The target was a MarR family transcriptional regulator from Hyphomicrobiales, with the sequence: MADDELPRVDQQVCFALYSTLHAVNKVYAPLLEPLGLTYPQYLVMLVLWEADDITVKAIGERVYLDSGTLTPLLKRLEASGLLARARDPKDERQVRVSLTQKGGDMRASAKTIPGEIARAMGRSPEDLKAVRKELRRIRNALLGKREKPDKPPKAGSRLDPG

The starting design was a minibinder of 69 residues: PSPAMRRAFAELRRLFRIMDRGFARLEELFRLIGAAGGDRRAKRRYSREIARIMRRLHRLDREFLKDQA

Predicted complex (target, then binder):
Amino acid sequence: MADDELPRVDQQVCFALYSTLHAVNKVYAPLLEPLGLTYPQYLVMLVLWEADDITVKAIGERVYLDSGTLTPLLKRLEASGLLARARDPKDERQVRVSLTQKGGDMRASAKTIPGEIARAMGRSPEDLKAVRKELRRIRNALLGKREKPDKPPKAGSRLDPG
Amino acid sequence: PSPAMRRAFAELRRLFRIMDRGFARLEELFRLIGAAGGDRRAKRRYSREIARIMRRLHRLDREFLKDQA
């Protein structure tokens, strides 16, 4: 019998997610280039603008990056003068990250980016919230973290949907 | 942005174009497998090309992540 190994629904969803992330990066890049930020750098800045002076570990949890990926990224942001890293005085194994004045001031220059991303997606804020909810459910299922209710994370608010 | 950041963004745009072609070919290959019916040789050939493209995209993702740092 001919094998109907067309992408099954689950494989089609995985491809859709992969290609959507690619498109997200393509839309962000020209918006971030004037700021001198890559997309992961921007995500780190979003976290710090929400909750300054937090550990590298806390940043990684928020942006889903391990420390091996995150450390070179933070070093480049530090070299750009946007943040500073220092040992946590309460736990020398931890590194804390805080904004410089330049990094804090950049928030104003980035203010229009969420609206531009939302316009590029062509969706209402209500629609984007619904998409975010479903994506979060899928991510939690894949990571084995089912159904913790709508308790907001304390370490700042959510990243923008873009 | 610094000259180094301008070069990084130029490289990102290059990677985006290569990845766009890879994604477009993958969509076509999925369609071709679906249209192949009982032609097992064609399906195996398409599947091998899918695997090659996915490996290339994986390498480009690693390069992309380095450029993003």
């Amino acid at each position: 019998m001919a094998d109907d190994e067309l992408p099954r629904v689950d494989q089609q969803v995985c491809f859709a997610l992969y290609s959507t992330l690619h498109a997200v990066n393509k839309v962000y890049a020209p918006l971030l280039e004037p700021l001198g930020l890559t997309y992961p750098q921007y995500l780190v800045m979003l976290v710090l603008w929400e909750a300054d002076d937090i550990t590298v570990k806390a940043i990684g949890e928020r942006v889903y990056l391990d420390s091996g990926t995150l450390t070179p990224l933070l070093k480049r942001l530090e070299a750009s003068g946007l943040l500073a890293r220092a040992r946590d005085p309460k736990d020398e194994r931890q590194v804390r990250v805080s904004l410089t004045q330049k990094g804090g001031d950049m928030r104003a220059s980035a203010k229009t980016i969420p609206g531009e991303i939302a316009r590029a997606m062509g969706r209402s804020p209500e629609d984007l919230k619904a998409v975010r909810k479903e994506l979060r459910r899928i991510r939690n299922a894949l990571l084995g973290k089912r159904e913790k209710p709508d308790k907001p994370p304390k370490a700042g608010s959510r990243l923008d949907p873009g | 942005p610094s000259p180094a950041m301008r070069r990084a963004f130029a490289e990102l745009r290059r990677l985006f174009r290569i990845m766009d072609r890879g994604f477009a070919r993958l969509e076509e290959l999925f369609r071709l497998i679906g249209a192949a019916g009982g032609d097992r040789r064609a399906k195996r050939r398409y599947s091998r090309e899918i695997a090659r493209i996915m490996r290339r995209l994986h390498r480009l993702d690693r390069e992309f992540l380095k450029d993003q740092a």

The site ran along a target helix bearing Phe15, Tyr18, His22, Asn25 and Lys26, and continued past Glu33 to the loop from Gly36 to Thr38. The binder laid its first helix along this surface, while its second helix met Tyr18, Asn25 and the region around Thr38. All structures and binding outcomes described here were computed predictions, and none was measured experimentally. Each mutant was compared with the parent sequence, meaning the best design at that point.

## Mutant M19G

The replacement M19G, in the binder's first helix, was predicted to weaken binding. Met19 had rested against the target's His22, whereas the mutant could not be placed reliably on the target. Glycine removes the side chain and tends to destabilize helices, and either effect may have contributed.

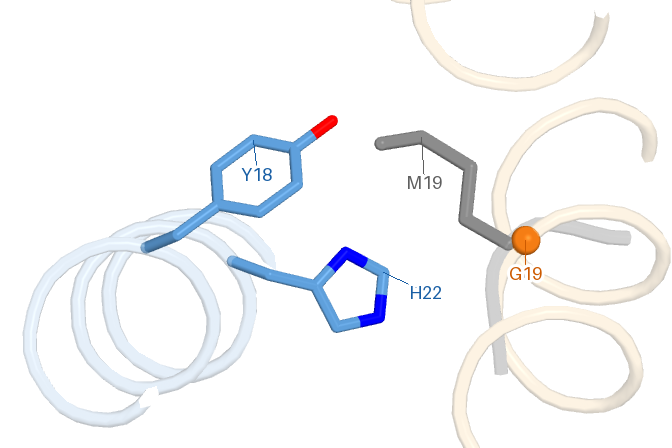
M19G is shown with the mutant laid onto the parent's pose, the old side chain in gray, the new residue in orange and target residues Tyr18 and His22 in blue. The close-ups each come from a single predicted structure, whose polar contacts are dashed; the text goes by what most predictions agree on, which may be fewer bonds.

## Mutant D67V

With D67V, near the end of the second helix, predicted affinity increased greatly. Asp67 had only grazed the target's Thr38, and valine likewise just brushed Thr38 and Arg76. The neighboring binder residue Gln68, however, gained hydrogen bonds to the target's Asn25 and the backbone of Tyr39. Exchanging a carboxylate for a nonpolar group may have let the helix end settle more favorably. This mutant became the parent sequence.

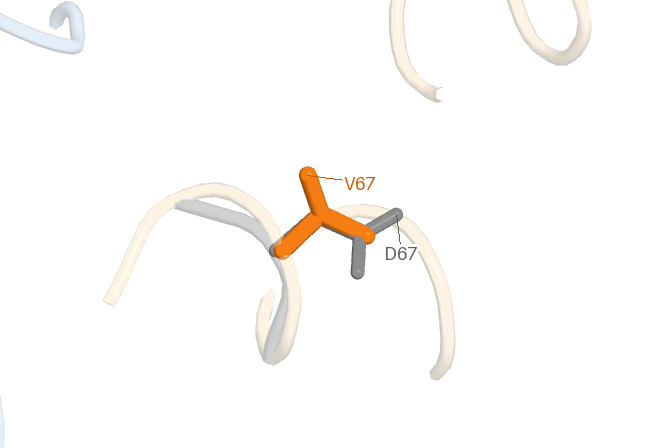
D67V is shown with no target residue close enough to be drawn.

## Mutant I33V

I33V, at the end of the first helix, was predicted to be tolerated. Ile33 had touched the target's Leu6 and Pro7, and the shorter valine kept only Leu6, suggesting that the Pro7 contact mattered little. Ile33 was retained.

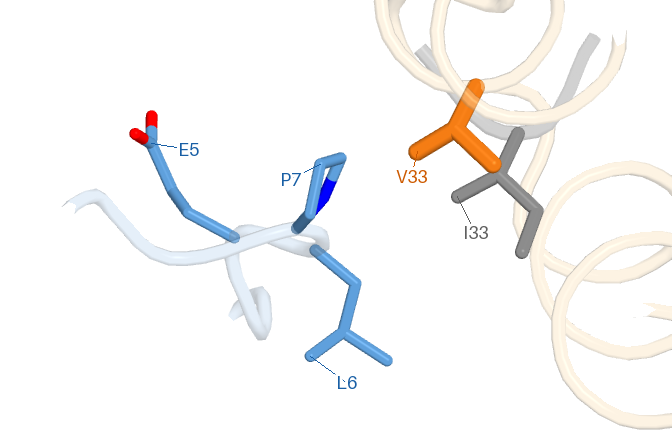
I33V is shown beside target residues Glu5, Leu6 and Pro7.

## Mutant E27V

Predicted affinity was about the same after E27V in the first helix. Glutamate and valine both lay against the target's Phe15, so this contact apparently did not depend on the charge. The replacement was not carried forward.

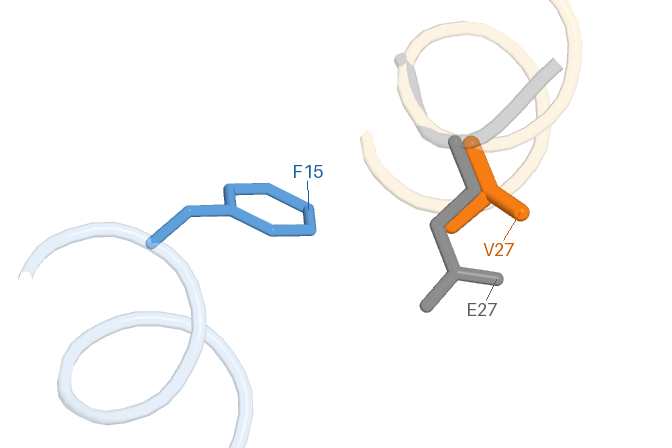
E27V is shown with the target's Phe15.

## Mutant V67A

V67A, late in the second helix, was expected to hurt binding. Alanine stayed marginally in touch with the target's Thr38 but no longer reached Arg76. Elsewhere, binder Ile33 and Met54 left target Leu6 and Tyr18, respectively, while binder Pro1 met target Gly36. Valine's extra bulk may have helped to seat the binder as a whole, and it was kept.

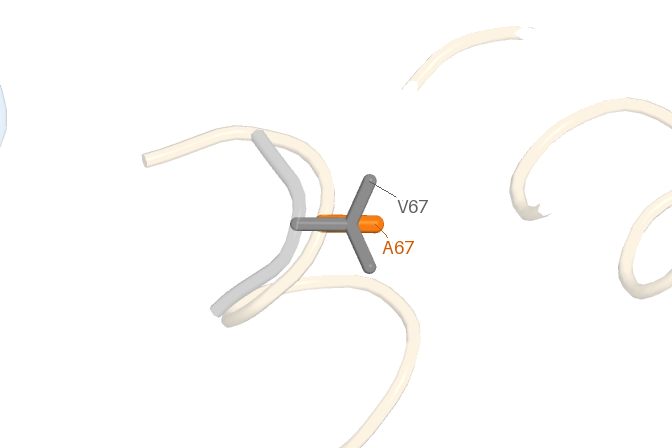
V67A is shown without target residues, none being near enough to draw.

## Mutant D61K

The second-helix replacement D61K was predicted to be severely damaging. Asp61 had both packed against and hydrogen-bonded to the target's Tyr18. Lysine instead lay against target Phe15, the binder shifted, and its Ile33 lost target Leu6 while its Gln68 lost the bond to Asn25. A short carboxylate can accept a hydrogen bond from a tyrosine hydroxyl, a role that the long, positive lysine presumably could not fill.

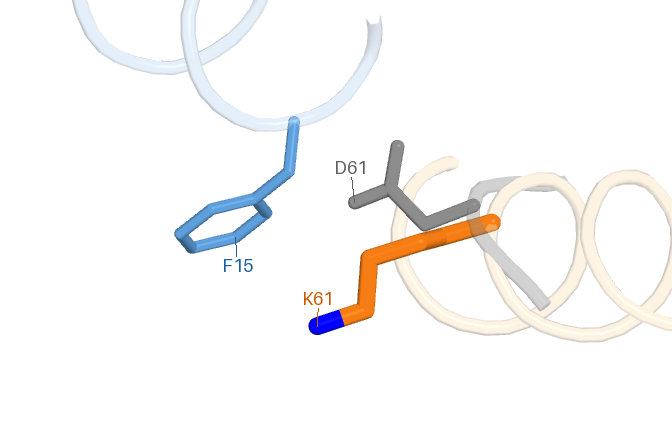
D61K is shown near the target's Phe15, with the old binder laid onto the new pose.

## Mutant M5Y

Predicted affinity was lower for M5Y, at the start of the first helix. Met5 had fitted against Gly36 and Leu37 in the target's loop. Tyrosine kept Gly36 and formed a hydrogen bond to Ser80, but gave up Leu37. The flexible methionine probably followed this loop better than a rigid ring could.

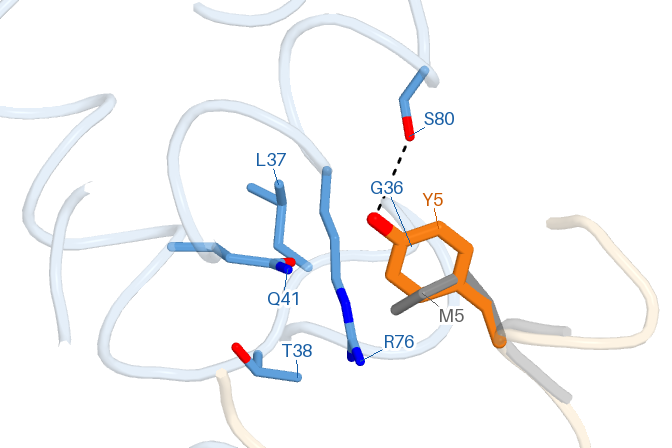
M5Y is shown among target residues Gly36, Leu37, Thr38, Gln41, Arg76 and Ser80.

## Mutant F64Y

F64Y, in the second helix, was predicted to weaken binding. Both rings lay against the target's Asn25, and tyrosine added a hydrogen bond to it, but binder Gln68 lost its own bond to that residue. The hydroxyl may therefore have displaced a more useful partner. Phe64 remained in the parent sequence.

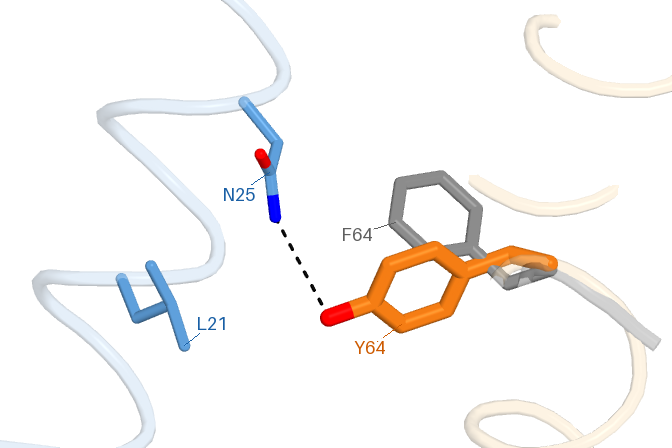
F64Y is shown with target residues Leu21 and Asn25.

## Mutant F9Y

The replacement F9Y, early in the first helix, left predicted affinity essentially unchanged. Phe9 had sat against the target's Ala29, Glu33 and Leu37. Tyrosine lost Ala29 but held the others and hydrogen-bonded to the Leu37 backbone, apparently an even exchange. It was not adopted.

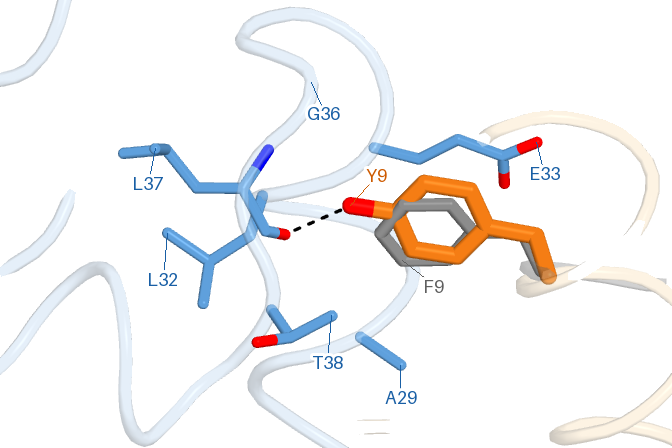
F9Y is shown among target residues Ala29, Leu32, Glu33, Gly36, Leu37 and Thr38.

## Mutant F9I

At the same position, F9I decreased predicted affinity sharply. Isoleucine reached only the target's Glu33, abandoning Ala29 and Leu37, and binder Gln68 lost its bond to Asn25. New contacts from binder Leu65 and Ala69 to target Thr69 and Leu73 did not compensate. Together with the tyrosine result, this suggested that the position needed the reach and flat face of an aromatic ring, beyond simple hydrophobicity.

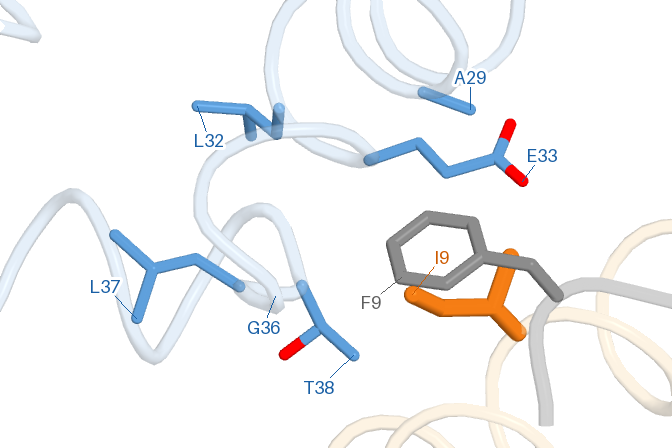
F9I is shown with target residues Ala29, Leu32, Glu33, Gly36, Leu37 and Thr38.

## Mutant F16Q

F16Q, midway along the first helix, was expected to hurt binding. Phe16 had spanned the target's His22, Asn25, Lys26 and Ala29, whereas glutamine covered only His22 and Lys26. Binder Phe9 also traded target Ala29 for Gly36, and binder Met5 and Met54 lost Gly36 and Tyr18. Although largely polar, this patch seemed to favor a broad ring, which can cover the carbon portions of polar side chains.

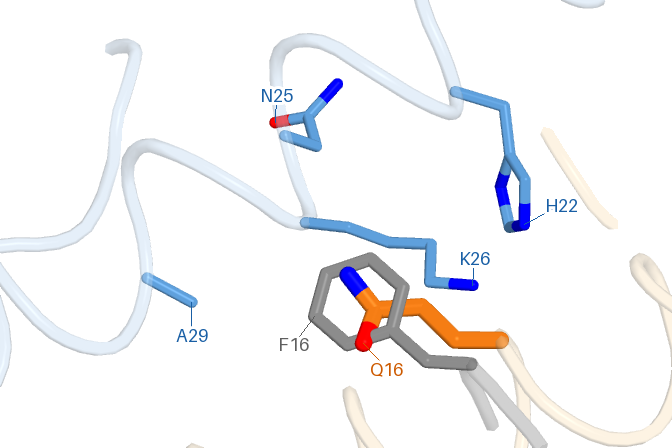
F16Q is shown against target residues His22, Asn25, Lys26 and Ala29.

## Mutant R13H

Predicted affinity decreased with R13H in the first helix. The salt bridge from Arg13 to the target's Glu33 became a hydrogen bond, binder Phe9 moved from target Ala29 to Gly36, and binder Met5 lost Gly36. Histidine is shorter and mostly uncharged, which likely made it a poorer partner for the carboxylate.

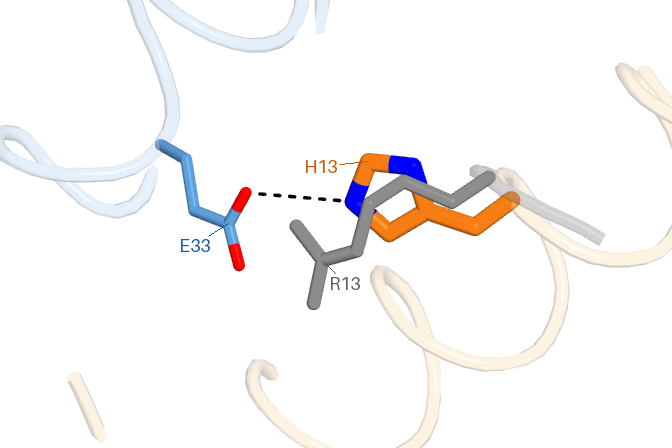
R13H is shown with the target's Glu33.

## Mutant L26V

L26V, in the first helix, was predicted to strengthen binding. Valine lay against the target's Phe15 as leucine had, but binder Met54 now reached that ring too, while binder Leu57 lost target Tyr18. The smaller side chain may have made room for both helices to close around Phe15. L26V joined D67V in the parent sequence.

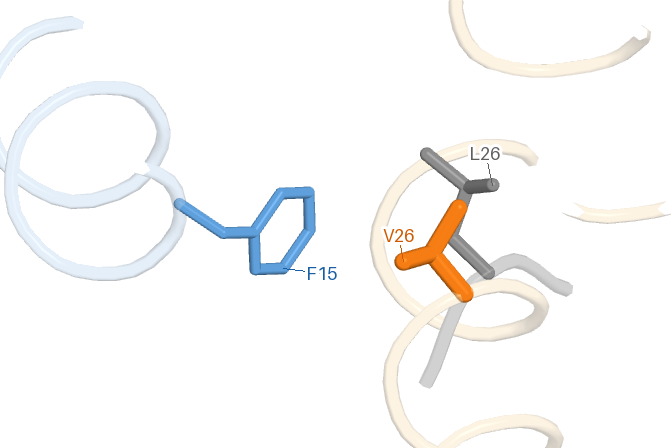
L26V is shown beside the target's Phe15.

## Mutant F64L

Predicted affinity was higher with F64L in the second helix. Leucine only skimmed the target's Asn25, where phenylalanine had made firm contact, and binder Gln68 lost its bond to the target's Tyr39 backbone. In return, binder Leu57 regained target Tyr18 and binder Leu65 met target Thr69. Given the tyrosine result, a smaller nonpolar residue here may have let its neighbors engage the target better. The replacement was carried forward.

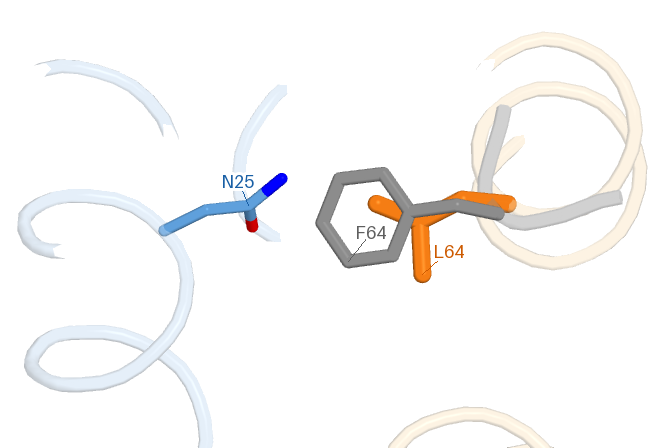
F64L is shown with the target's Asn25.

## Mutant V67E

V67E, near the binder's C-terminus, was predicted to weaken binding greatly. Glutamate, like valine, scarcely reached the target's Arg76, and the only loss elsewhere was between binder Phe16 and target Ala29. These contacts did not explain so large an effect. Both acidic residues tried here nevertheless fared far worse than valine, despite the nearby arginine, perhaps because a negative charge is unfavorable at the C-terminal end of a helix.

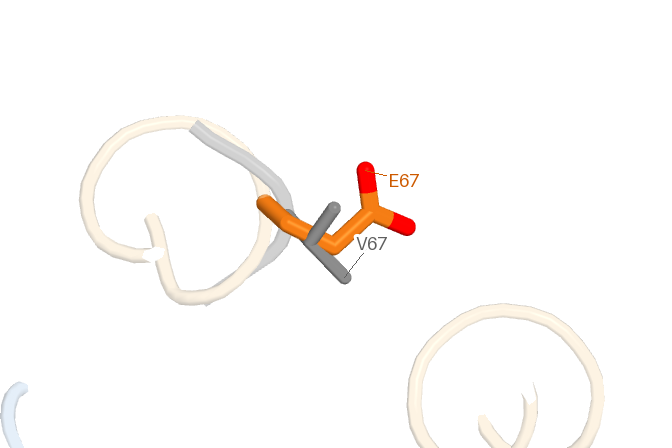
V67E is shown with no target residue within drawing distance.

## Mutant I33Y

I33Y, at the end of the first helix, was expected neither to help nor to hurt. Isoleucine had touched the target's Pro7, while tyrosine lay against Leu6 and hydrogen-bonded to Glu5. As with valine, this edge of the interface appeared permissive, and the parent sequence was kept.

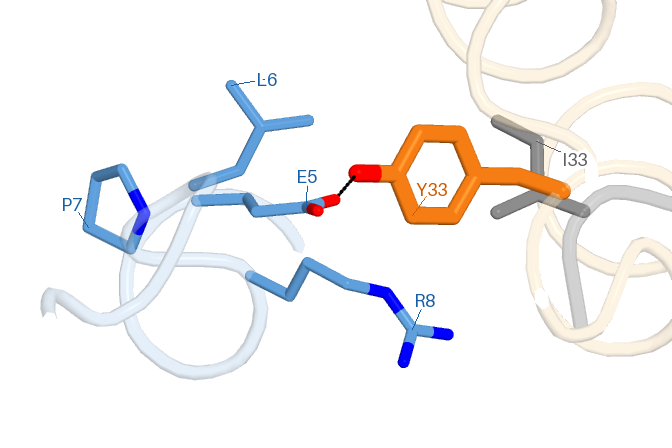
I33Y is shown beside target residues Glu5, Leu6, Pro7 and Arg8.

## The resulting design and the target's preferences

The best design combined L26V, F64L and D67V. Its interface was modelled with confidence, and its predicted affinity was far higher than that of the starting design. Its sequence was: PSPAMRRAFAELRRLFRIMDRGFARVEELFRLIGAAGGDRRAKRRYSREIARIMRRLHRLDRELLKVQA

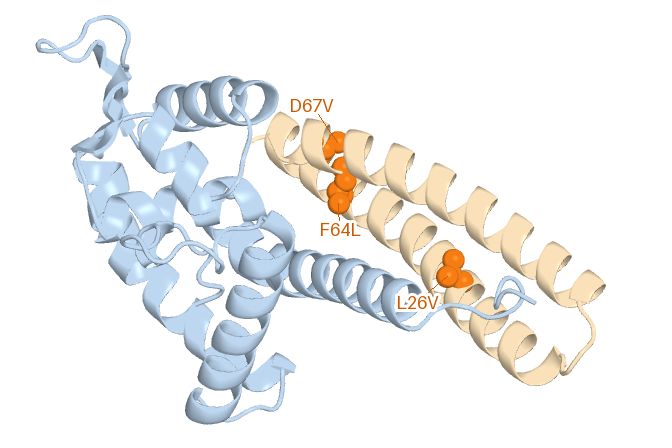
The whole final complex is shown with the target in pale blue, the binder in pale orange and the side chains changed by L26V, F64L and D67V as orange spheres.

On the binder's first helix, the predictions favored flexible Met5 against the target's loop, an aromatic ring at position 9, Arg13 opposite target Glu33, Phe16 over target Asn25, Lys26 and Ala29, and Met19 against target His22. Binder Asp20, Phe23 and Phe30 also lined the modelled interface but were never varied. On the second helix, the predictions favored Asp61 as a partner for target Tyr18. Modest nonpolar side chains did best at binder positions 26 (valine), 64 (leucine) and 67 (valine), apparently by helping other residues to engage, while positions 27 and 33 accepted the replacements tried.

The predictions most strongly disfavored an acid at binder position 67, lysine at 61 and isoleucine at 9. They also disfavored glycine at 19, glutamine at 16, histidine at 13, alanine at 67 and tyrosine at 5 or 64. Every tyrosine introduced made a new hydrogen bond without raising predicted affinity, so an added bond had to be weighed against the contacts it displaced.